The binder covers a largely hydrophobic patch of β-structure on a VOC domain-containing protein. It pairs its second and sixth strands with two target strands and reaches onto the nearby loops and a helix.

Target: MSVLFRVELYAKDIKKSLTFYQDIVGLELFGRNEQCLRFNYDCFSLLVTSEAVLDDDHYFNSRAKSDVKGNGFELIVVVDRLEEVYQRCLDHDLLIEEEVETYPWGMRGFKVADPDGYFIRITSE

Starting 64-residue minibinder: MLSVKLDGNAYIVYADDPDYPTFFFYDEETNELIVEVYDEDGNLLARFTYDLDTGTARIEFRLK

Structure prediction before any mutation:
């Protein structure tokens, strides 16, 4: 199966990232090493890479190591059981950035931030 | 292959030879560039949306 979409996120602490994406959101880890996590779903691949892999001289070093990441980006994860993910967010004391809403077109969703500030929208349907 | 680099710490890379029906189109009502990938049965697998007014990207994919 070919990967059509690949998103790479930089993270300060991939152990916290693993807890967030696997244990809270419910993604299944496809592979990892000391510096990177990979989650694959059909044509989509999410890589979460330690920002420490970037040398001080790297072109993107200052942007990759920003305290606030993910400007102009939102990841939308469609799940079967929205309420279970919501409860896991609460159980881990995550701030709910936008509460669960039912939109006029019937979709339900809420928004949280990952450990590095990337916005993640969790939706049903 | 279409590659899009987001402002900040994320970027998107597309494969050159996808195995799935893939559609690129422009939605003039919303001013968005959209890429949709479907399975053989016509179910949406993933959608990439780039908003030309705000310069923001959204990527939707399904867990199941």

All structures and binding outcomes here are computed predictions rather than measurements. Each mutant is built on the running best and compared with it.

## Mutant 1: A46V

Applied to the starting design, A46V is predicted to favor binding. Ala46, in binder strand 5, touches only the target's Phe5, whereas valine also reaches its Cys43 and Phe44. The extra methyl groups probably fill spare hydrophobic space. The substitution is kept.

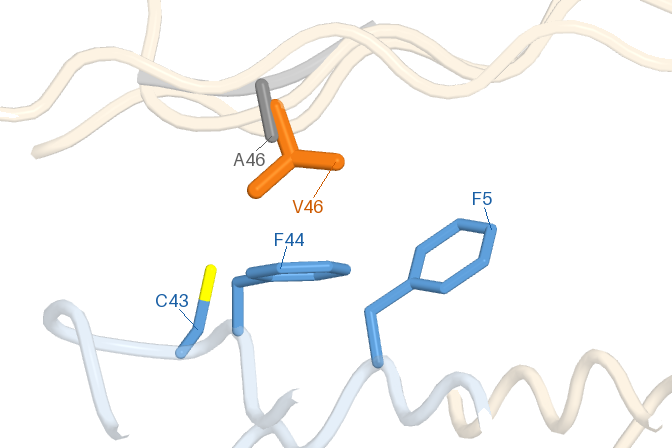
A46V, with the old side chain in gray, the new one in orange, and target Phe5, Cys43 and Phe44 in blue. Each close-up shows one of several predicted models, with close polar atoms joined by dashes; some don't hold up in repeat predictions, and the text doesn't count them.

## Mutant 2: Y11V/V13I/I59V

For the Y11V/V13I/I59V variant, predicted binding strength stays about the same. The binder shifts, and positions 11 and 13 in strand 2 lose their backbone hydrogen bonds to target Glu8 and Arg6. Val59 in strand 6 retains isoleucine's contacts and adds target Phe5, perhaps compensating. The running best is unchanged.

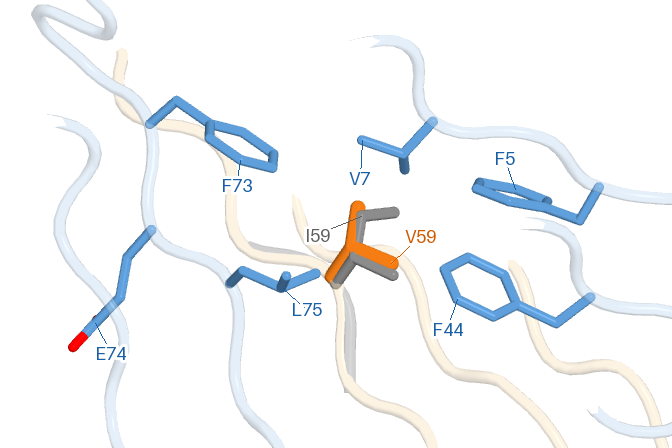
I59V among target Phe5, Val7, Phe44, Phe73 and Leu75.

## Mutant 3: L45N

Incorporating L45N is expected to reduce affinity. Leu45 in strand 5 rests against target Asp42 and Cys43. Asparagine adds hydrogen bonds to the target backbone at Tyr41 and Cys43, but these may not repay the cost of desolvating an amide. Binder Asp39 also ends up near the like-charged target Asp42. Leucine stays.

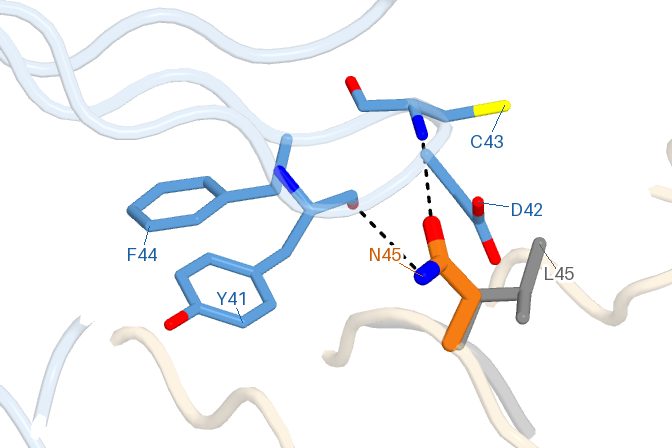
L45N beside target Tyr41, Asp42 and Cys43.

## Mutant 4: Y11F/F61L

The Y11F/F61L variant is predicted to be a weaker binder than the running best and is dropped. Beforehand, binder Tyr11 contacts target Glu8 and Phe60, while Phe61 in strand 6 sits among target Tyr41, Phe44, Leu75 and Val77. The mutant cannot be placed reliably, so no new contacts are available to explain the loss.

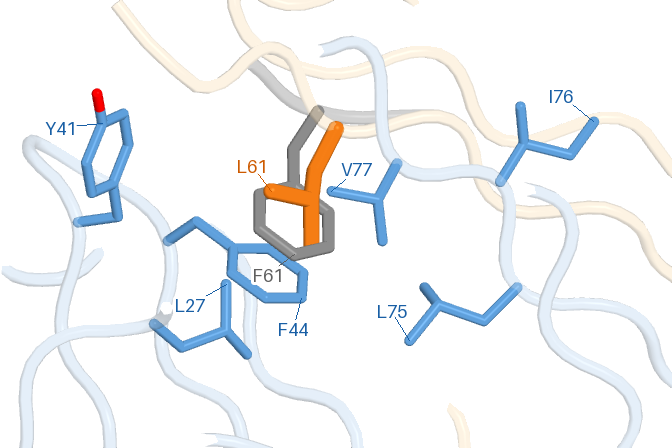
F61L with target Tyr41, Phe44, Leu75 and Val77.

## Mutant 5: A15V/D17N/I59V/K64H

When A15V/D17N/I59V/K64H is introduced into the running best, modelled binding improves. Binder Val59 again adds target Phe5, and binder Tyr20 picks up target Leu4. Position 15 in strand 2 and loop positions 17 and 64 have little contact before or after. Better packing is plausible, though no single substitution can be credited. All four carry forward.

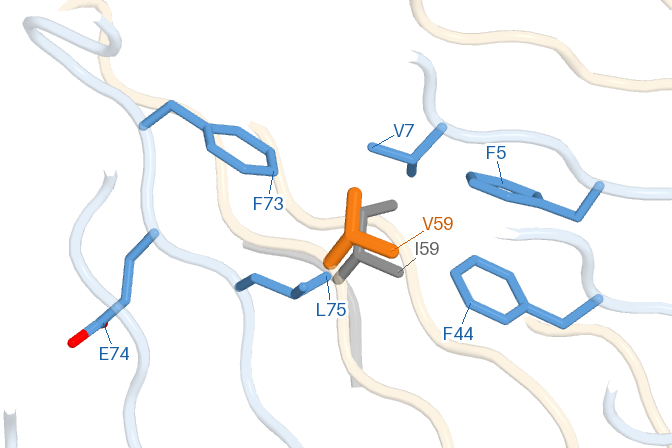
I59V surrounded by target Phe5, Val7, Phe44 and Phe73.

## Mutant 6: V4R/Y11L/V37Y/V59M

Applied to the running best, V4R/Y11L/V37Y/V59M is predicted to disfavor binding. On the binder, Arg4 makes no lasting contact, Leu11 settles against target Phe73 and Tyr118, and Tyr37 and Met59 keep their predecessors' partners. Binder Tyr20 and Leu45 both lose target Cys43, so the added bulk may displace neighbors. None is kept.

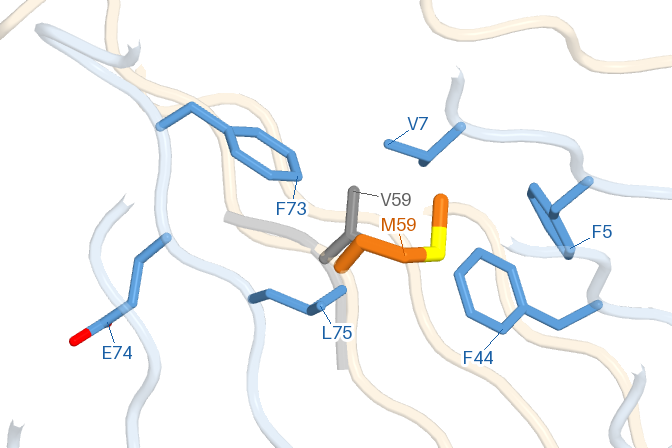
V59M among target Phe5, Val7, Phe44 and Leu75.

## Mutant 7: V46L/H64K

For the V46L/H64K variant, computed binding strength shrinks. Binder Leu46 touches target Phe5 and Phe44, just as valine does. The terminal Lys64 gains a salt bridge to target Asp80, while binder Lys5 loses target Phe60. Leucine may be too large here, although it is not tested alone. Both are discarded.

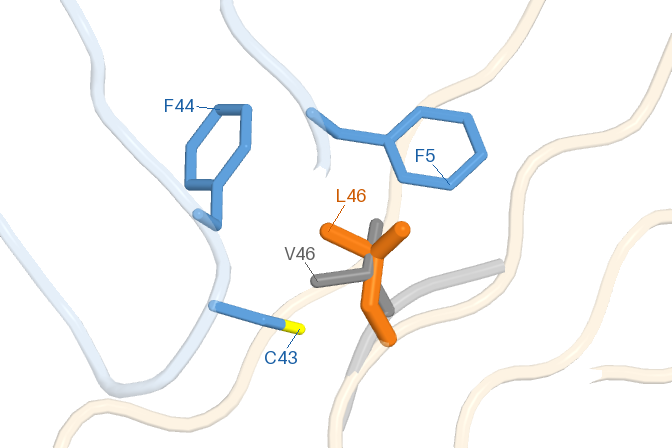
V46L next to target Phe5, Cys43 and Phe44.

## Mutant 8: M1G/Y11H

Incorporating M1G/Y11H is expected to boost affinity. Binder position 1 has no stable contact either way. Tyr11 only grazes the target in the running best, whereas His11 pairs its backbone with target Glu8. Binder Gly8 gains backbone hydrogen bonds to target Gly70 and Asn71, and binder Ala10 meets target Phe73, suggesting that strand 2 seats better. Both substitutions are kept.

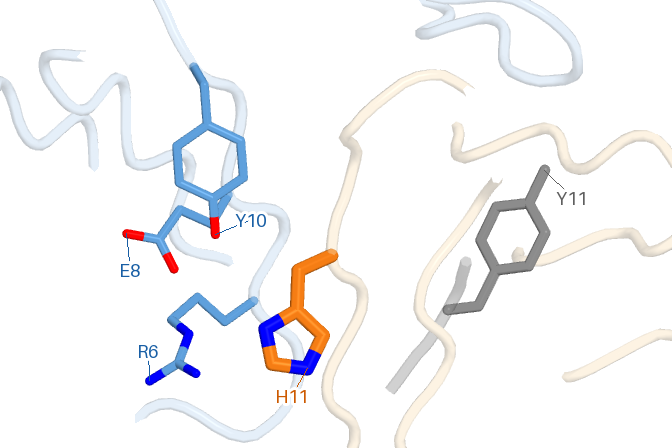
Y11H near target Arg6, Glu8 and Tyr10, with the old binder overlaid on the new pose.

## Mutant 9: D16N/Y20F

The D16N/Y20F variant is essentially no different from the running best in predicted binding. In this binder loop, position 16 still just brushes target Leu4, and phenylalanine matches tyrosine's contacts with target Met1, Leu4 and Cys43. The lost charge and hydroxyl seem to matter little. Neither substitution is adopted.

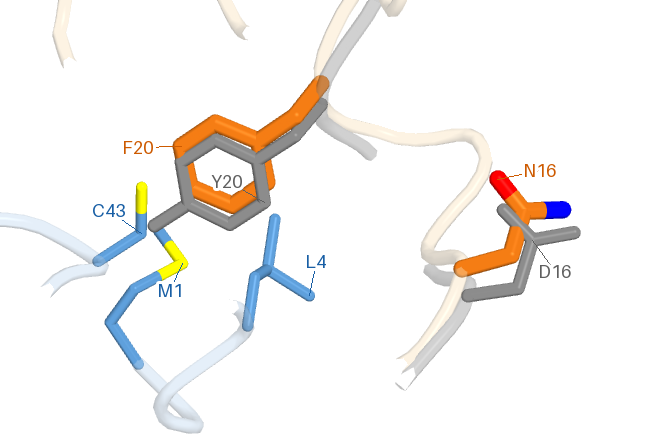
D16N/Y20F beside target Met1, Leu4 and Cys43.

## Mutant 10: Y14E

When Y14E is introduced into the running best, predicted binding declines. Tyr14 in strand 2 lies against target Leu4 and Phe5, while glutamate only skims that leucine. Binder Asp7 also loses its salt bridge to target Arg63, and binder Gly8 its backbone bonds. A carboxylate is probably a poor replacement for a ring on this nonpolar surface. Tyrosine stays.

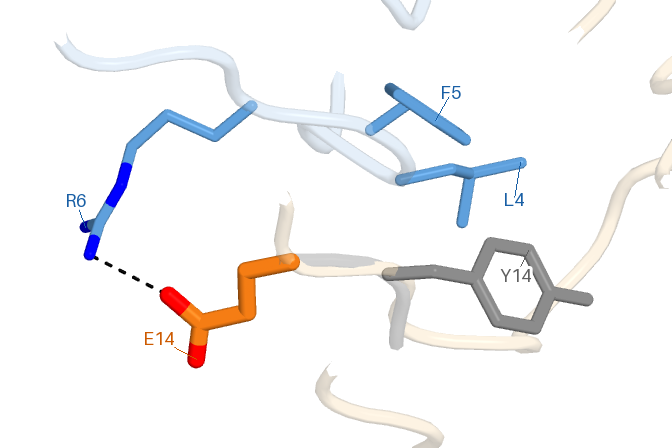
Y14E alongside target Leu4, Phe5 and Arg6.

## Mutant 11: V15P/L45K/L63F

Applied to the running best, V15P/L45K/L63F is predicted to strongly disfavor binding. Binder Pro15, lacking an amide hydrogen, loses the backbone bond to target Leu4. Phe63, in the binder's tail, keeps leucine's packing partners but loses the backbone bond to target Val78. Frayed strand pairing likely outweighs the new salt bridge from Lys45 to target Asp42. The set is dropped.

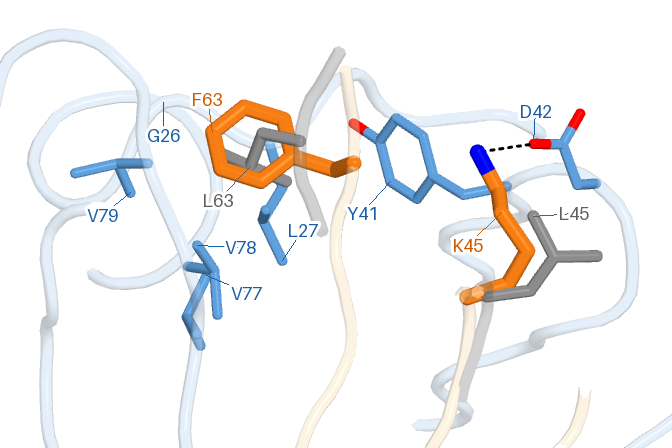
L45K/L63F with target Leu27, Tyr41, Asp42, Val77 and Val78.

## Mutant 12: I12F/N17R/V59A/F61I

For the I12F/N17R/V59A/F61I variant, modelled binding strength shrinks sharply. Binder Phe12 still touches target Phe5, Val7 and Phe73, and Arg17 bonds to the backbone of target Met1. However, the Ala59 side chain reaches only target Phe73, and Ile61 loses target Tyr41 and Leu75. An underfilled core is the likely cause. Nothing carries forward.

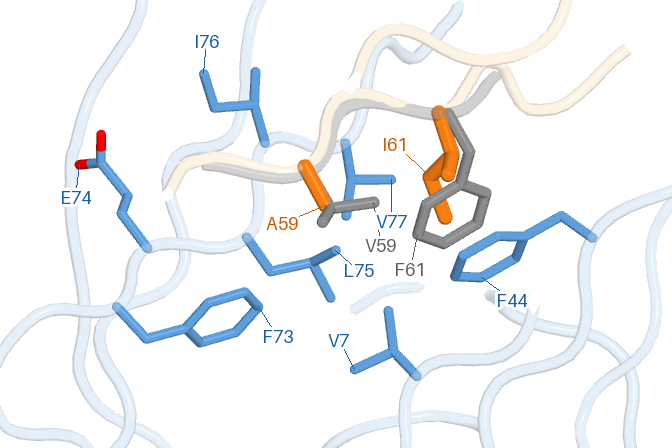
V59A/F61I facing target Val7, Phe44, Phe73, Leu75 and Val77.

## Mutant 13: G8D

Incorporating G8D is expected to reduce affinity. Aspartate in this binder loop touches target Arg63 but gives up glycine's backbone bonds to target Gly70 and Asn71. Binder Ala10 and Ile12 also come off target Phe73. The turn probably needs a conformation that glycine adopts most easily. Glycine stays.

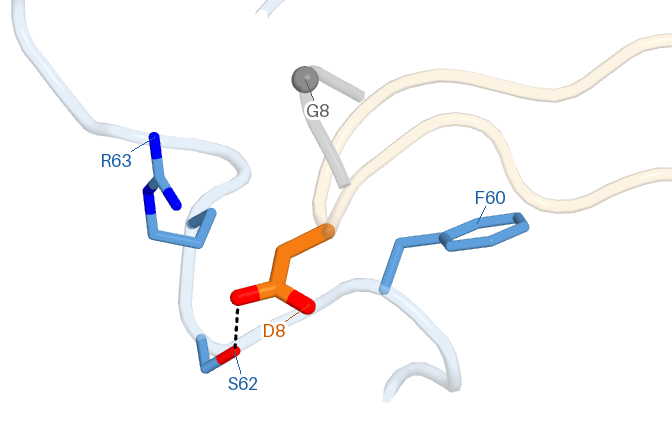
G8D near target Phe60, Ser62 and Arg63, with the old binder overlaid on the new pose.

## Mutant 14: N9A/D16E/T56S

The N9A/D16E/T56S variant is predicted to be a stronger binder than the running best. Ala9 in strand 2 gives up hydrogen bonds to target Arg63 and Ala64 but still lies against both. Binder Glu16 makes no lasting contact, and Ser56 stays on target Gly72. Elsewhere, binder Tyr14 and Asn17 gain target Val3 and Ser2, respectively, while other packing is lost. The contacts don't clearly explain the gain. All three are kept.

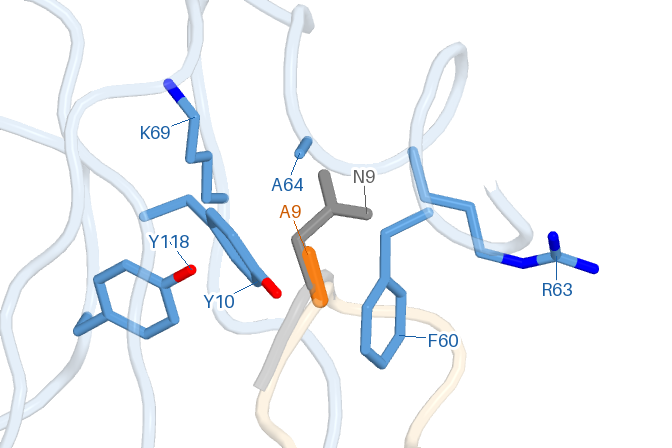
N9A beside target Arg63, Ala64, Lys69 and Tyr118.

## Mutant 15: D7E/A10P/V13I

When D7E/A10P/V13I is introduced into the running best, computed binding declines steeply. Binder Glu7 loses the salt bridge to target Arg63 despite keeping the charge. Pro10 adds contact with target Tyr118 but may distort strand 2, while Ile13 holds target Arg6 as valine does. Binder Gly8 also loses its bond to target Asn71. The effects cannot be separated, and the set is discarded.

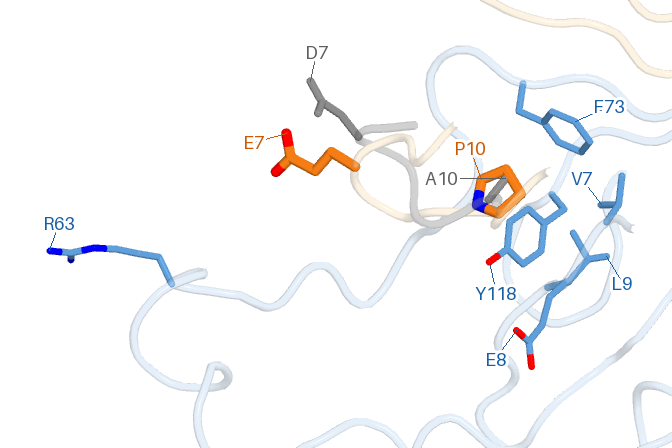
D7E/A10P with target Arg63, Phe73 and Tyr118.

## Mutant 16: A57L/F61L

Applied to the running best, A57L/F61L is predicted to heavily disfavor binding. In binder strand 6, Leu61 no longer reaches target Leu75 and Val77. Leu57 gains target Phe73 as binder Ile12 loses it, suggesting crowding at one spot and a gap at the other. Neither is kept.

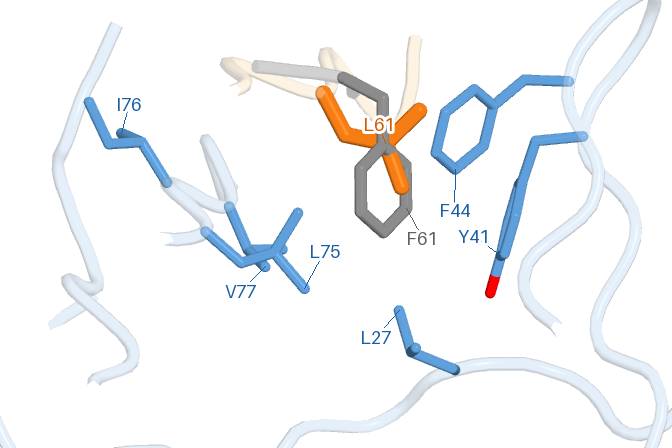
F61L among target Tyr41, Phe44, Leu75 and Val77.

## Mutant 17: F61S

For the F61S variant, predicted binding strength shrinks greatly. The binder loses the ring that sits among target Tyr41, Phe44, Leu75 and Val77, and no dependable bound arrangement emerges. Small, polar serine presumably cannot fill that hydrophobic pocket. Phenylalanine stays.

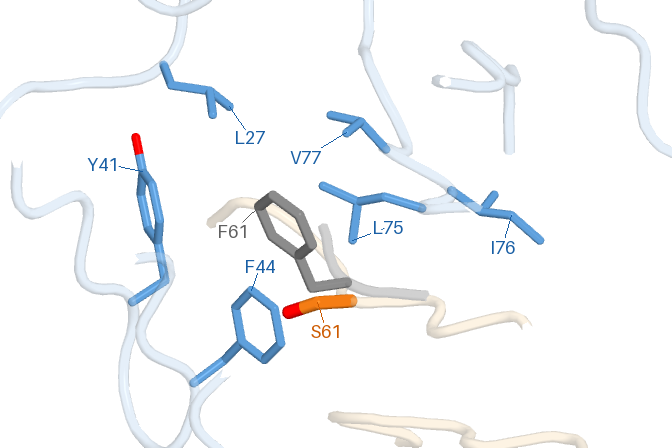
F61S with target Leu27, Tyr41, Phe44, Leu75 and Val77.

## The overall best and what the target wants

Mutant 14 is the overall best, with far better predicted binding than the start. It carries M1G/N9A/Y11H/A15V/D16E/D17N/A46V/T56S/I59V/K64H.

Final sequence: GLSVKLDGAAHIVYVENPDYPTFFFYDEETNELIVEVYDEDGNLLVRFTYDLDTGSARVEFRLH

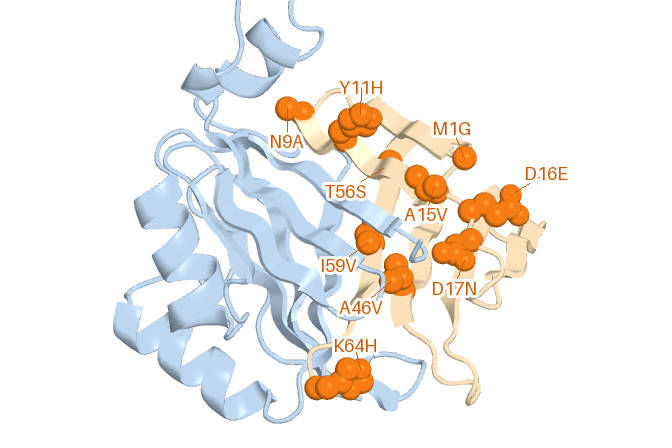
The final complex, with the target in pale blue, the binder in pale orange, and side chains that differ from the start as orange spheres.

The predictions favor a binder that pairs backbones along both sides of the patch: positions 11, 13 and 15 with target Glu8, Arg6 and Leu4, and positions 57, 59, 61 and 63 with target Gly72 through Val78.

Around that frame, they favor closely fitted hydrophobic side chains. Single substitutions support binder Phe61, Tyr14, Leu45 and Val46. Combined ones suggest, less firmly, valine or isoleucine at 59, alanine at 57 and leucine at 63. The binder's first turn does best with Gly8, and probably with Asp7 facing target Arg63 and histidine nearby at 11.

The changes to avoid are a smaller side chain at binder position 61, polar replacements at 14 or 45 and, on evidence from combined mutants, proline in strand 2. In these predictions, a new salt bridge or side-chain hydrogen bond is no reason to give up packing or strand pairing.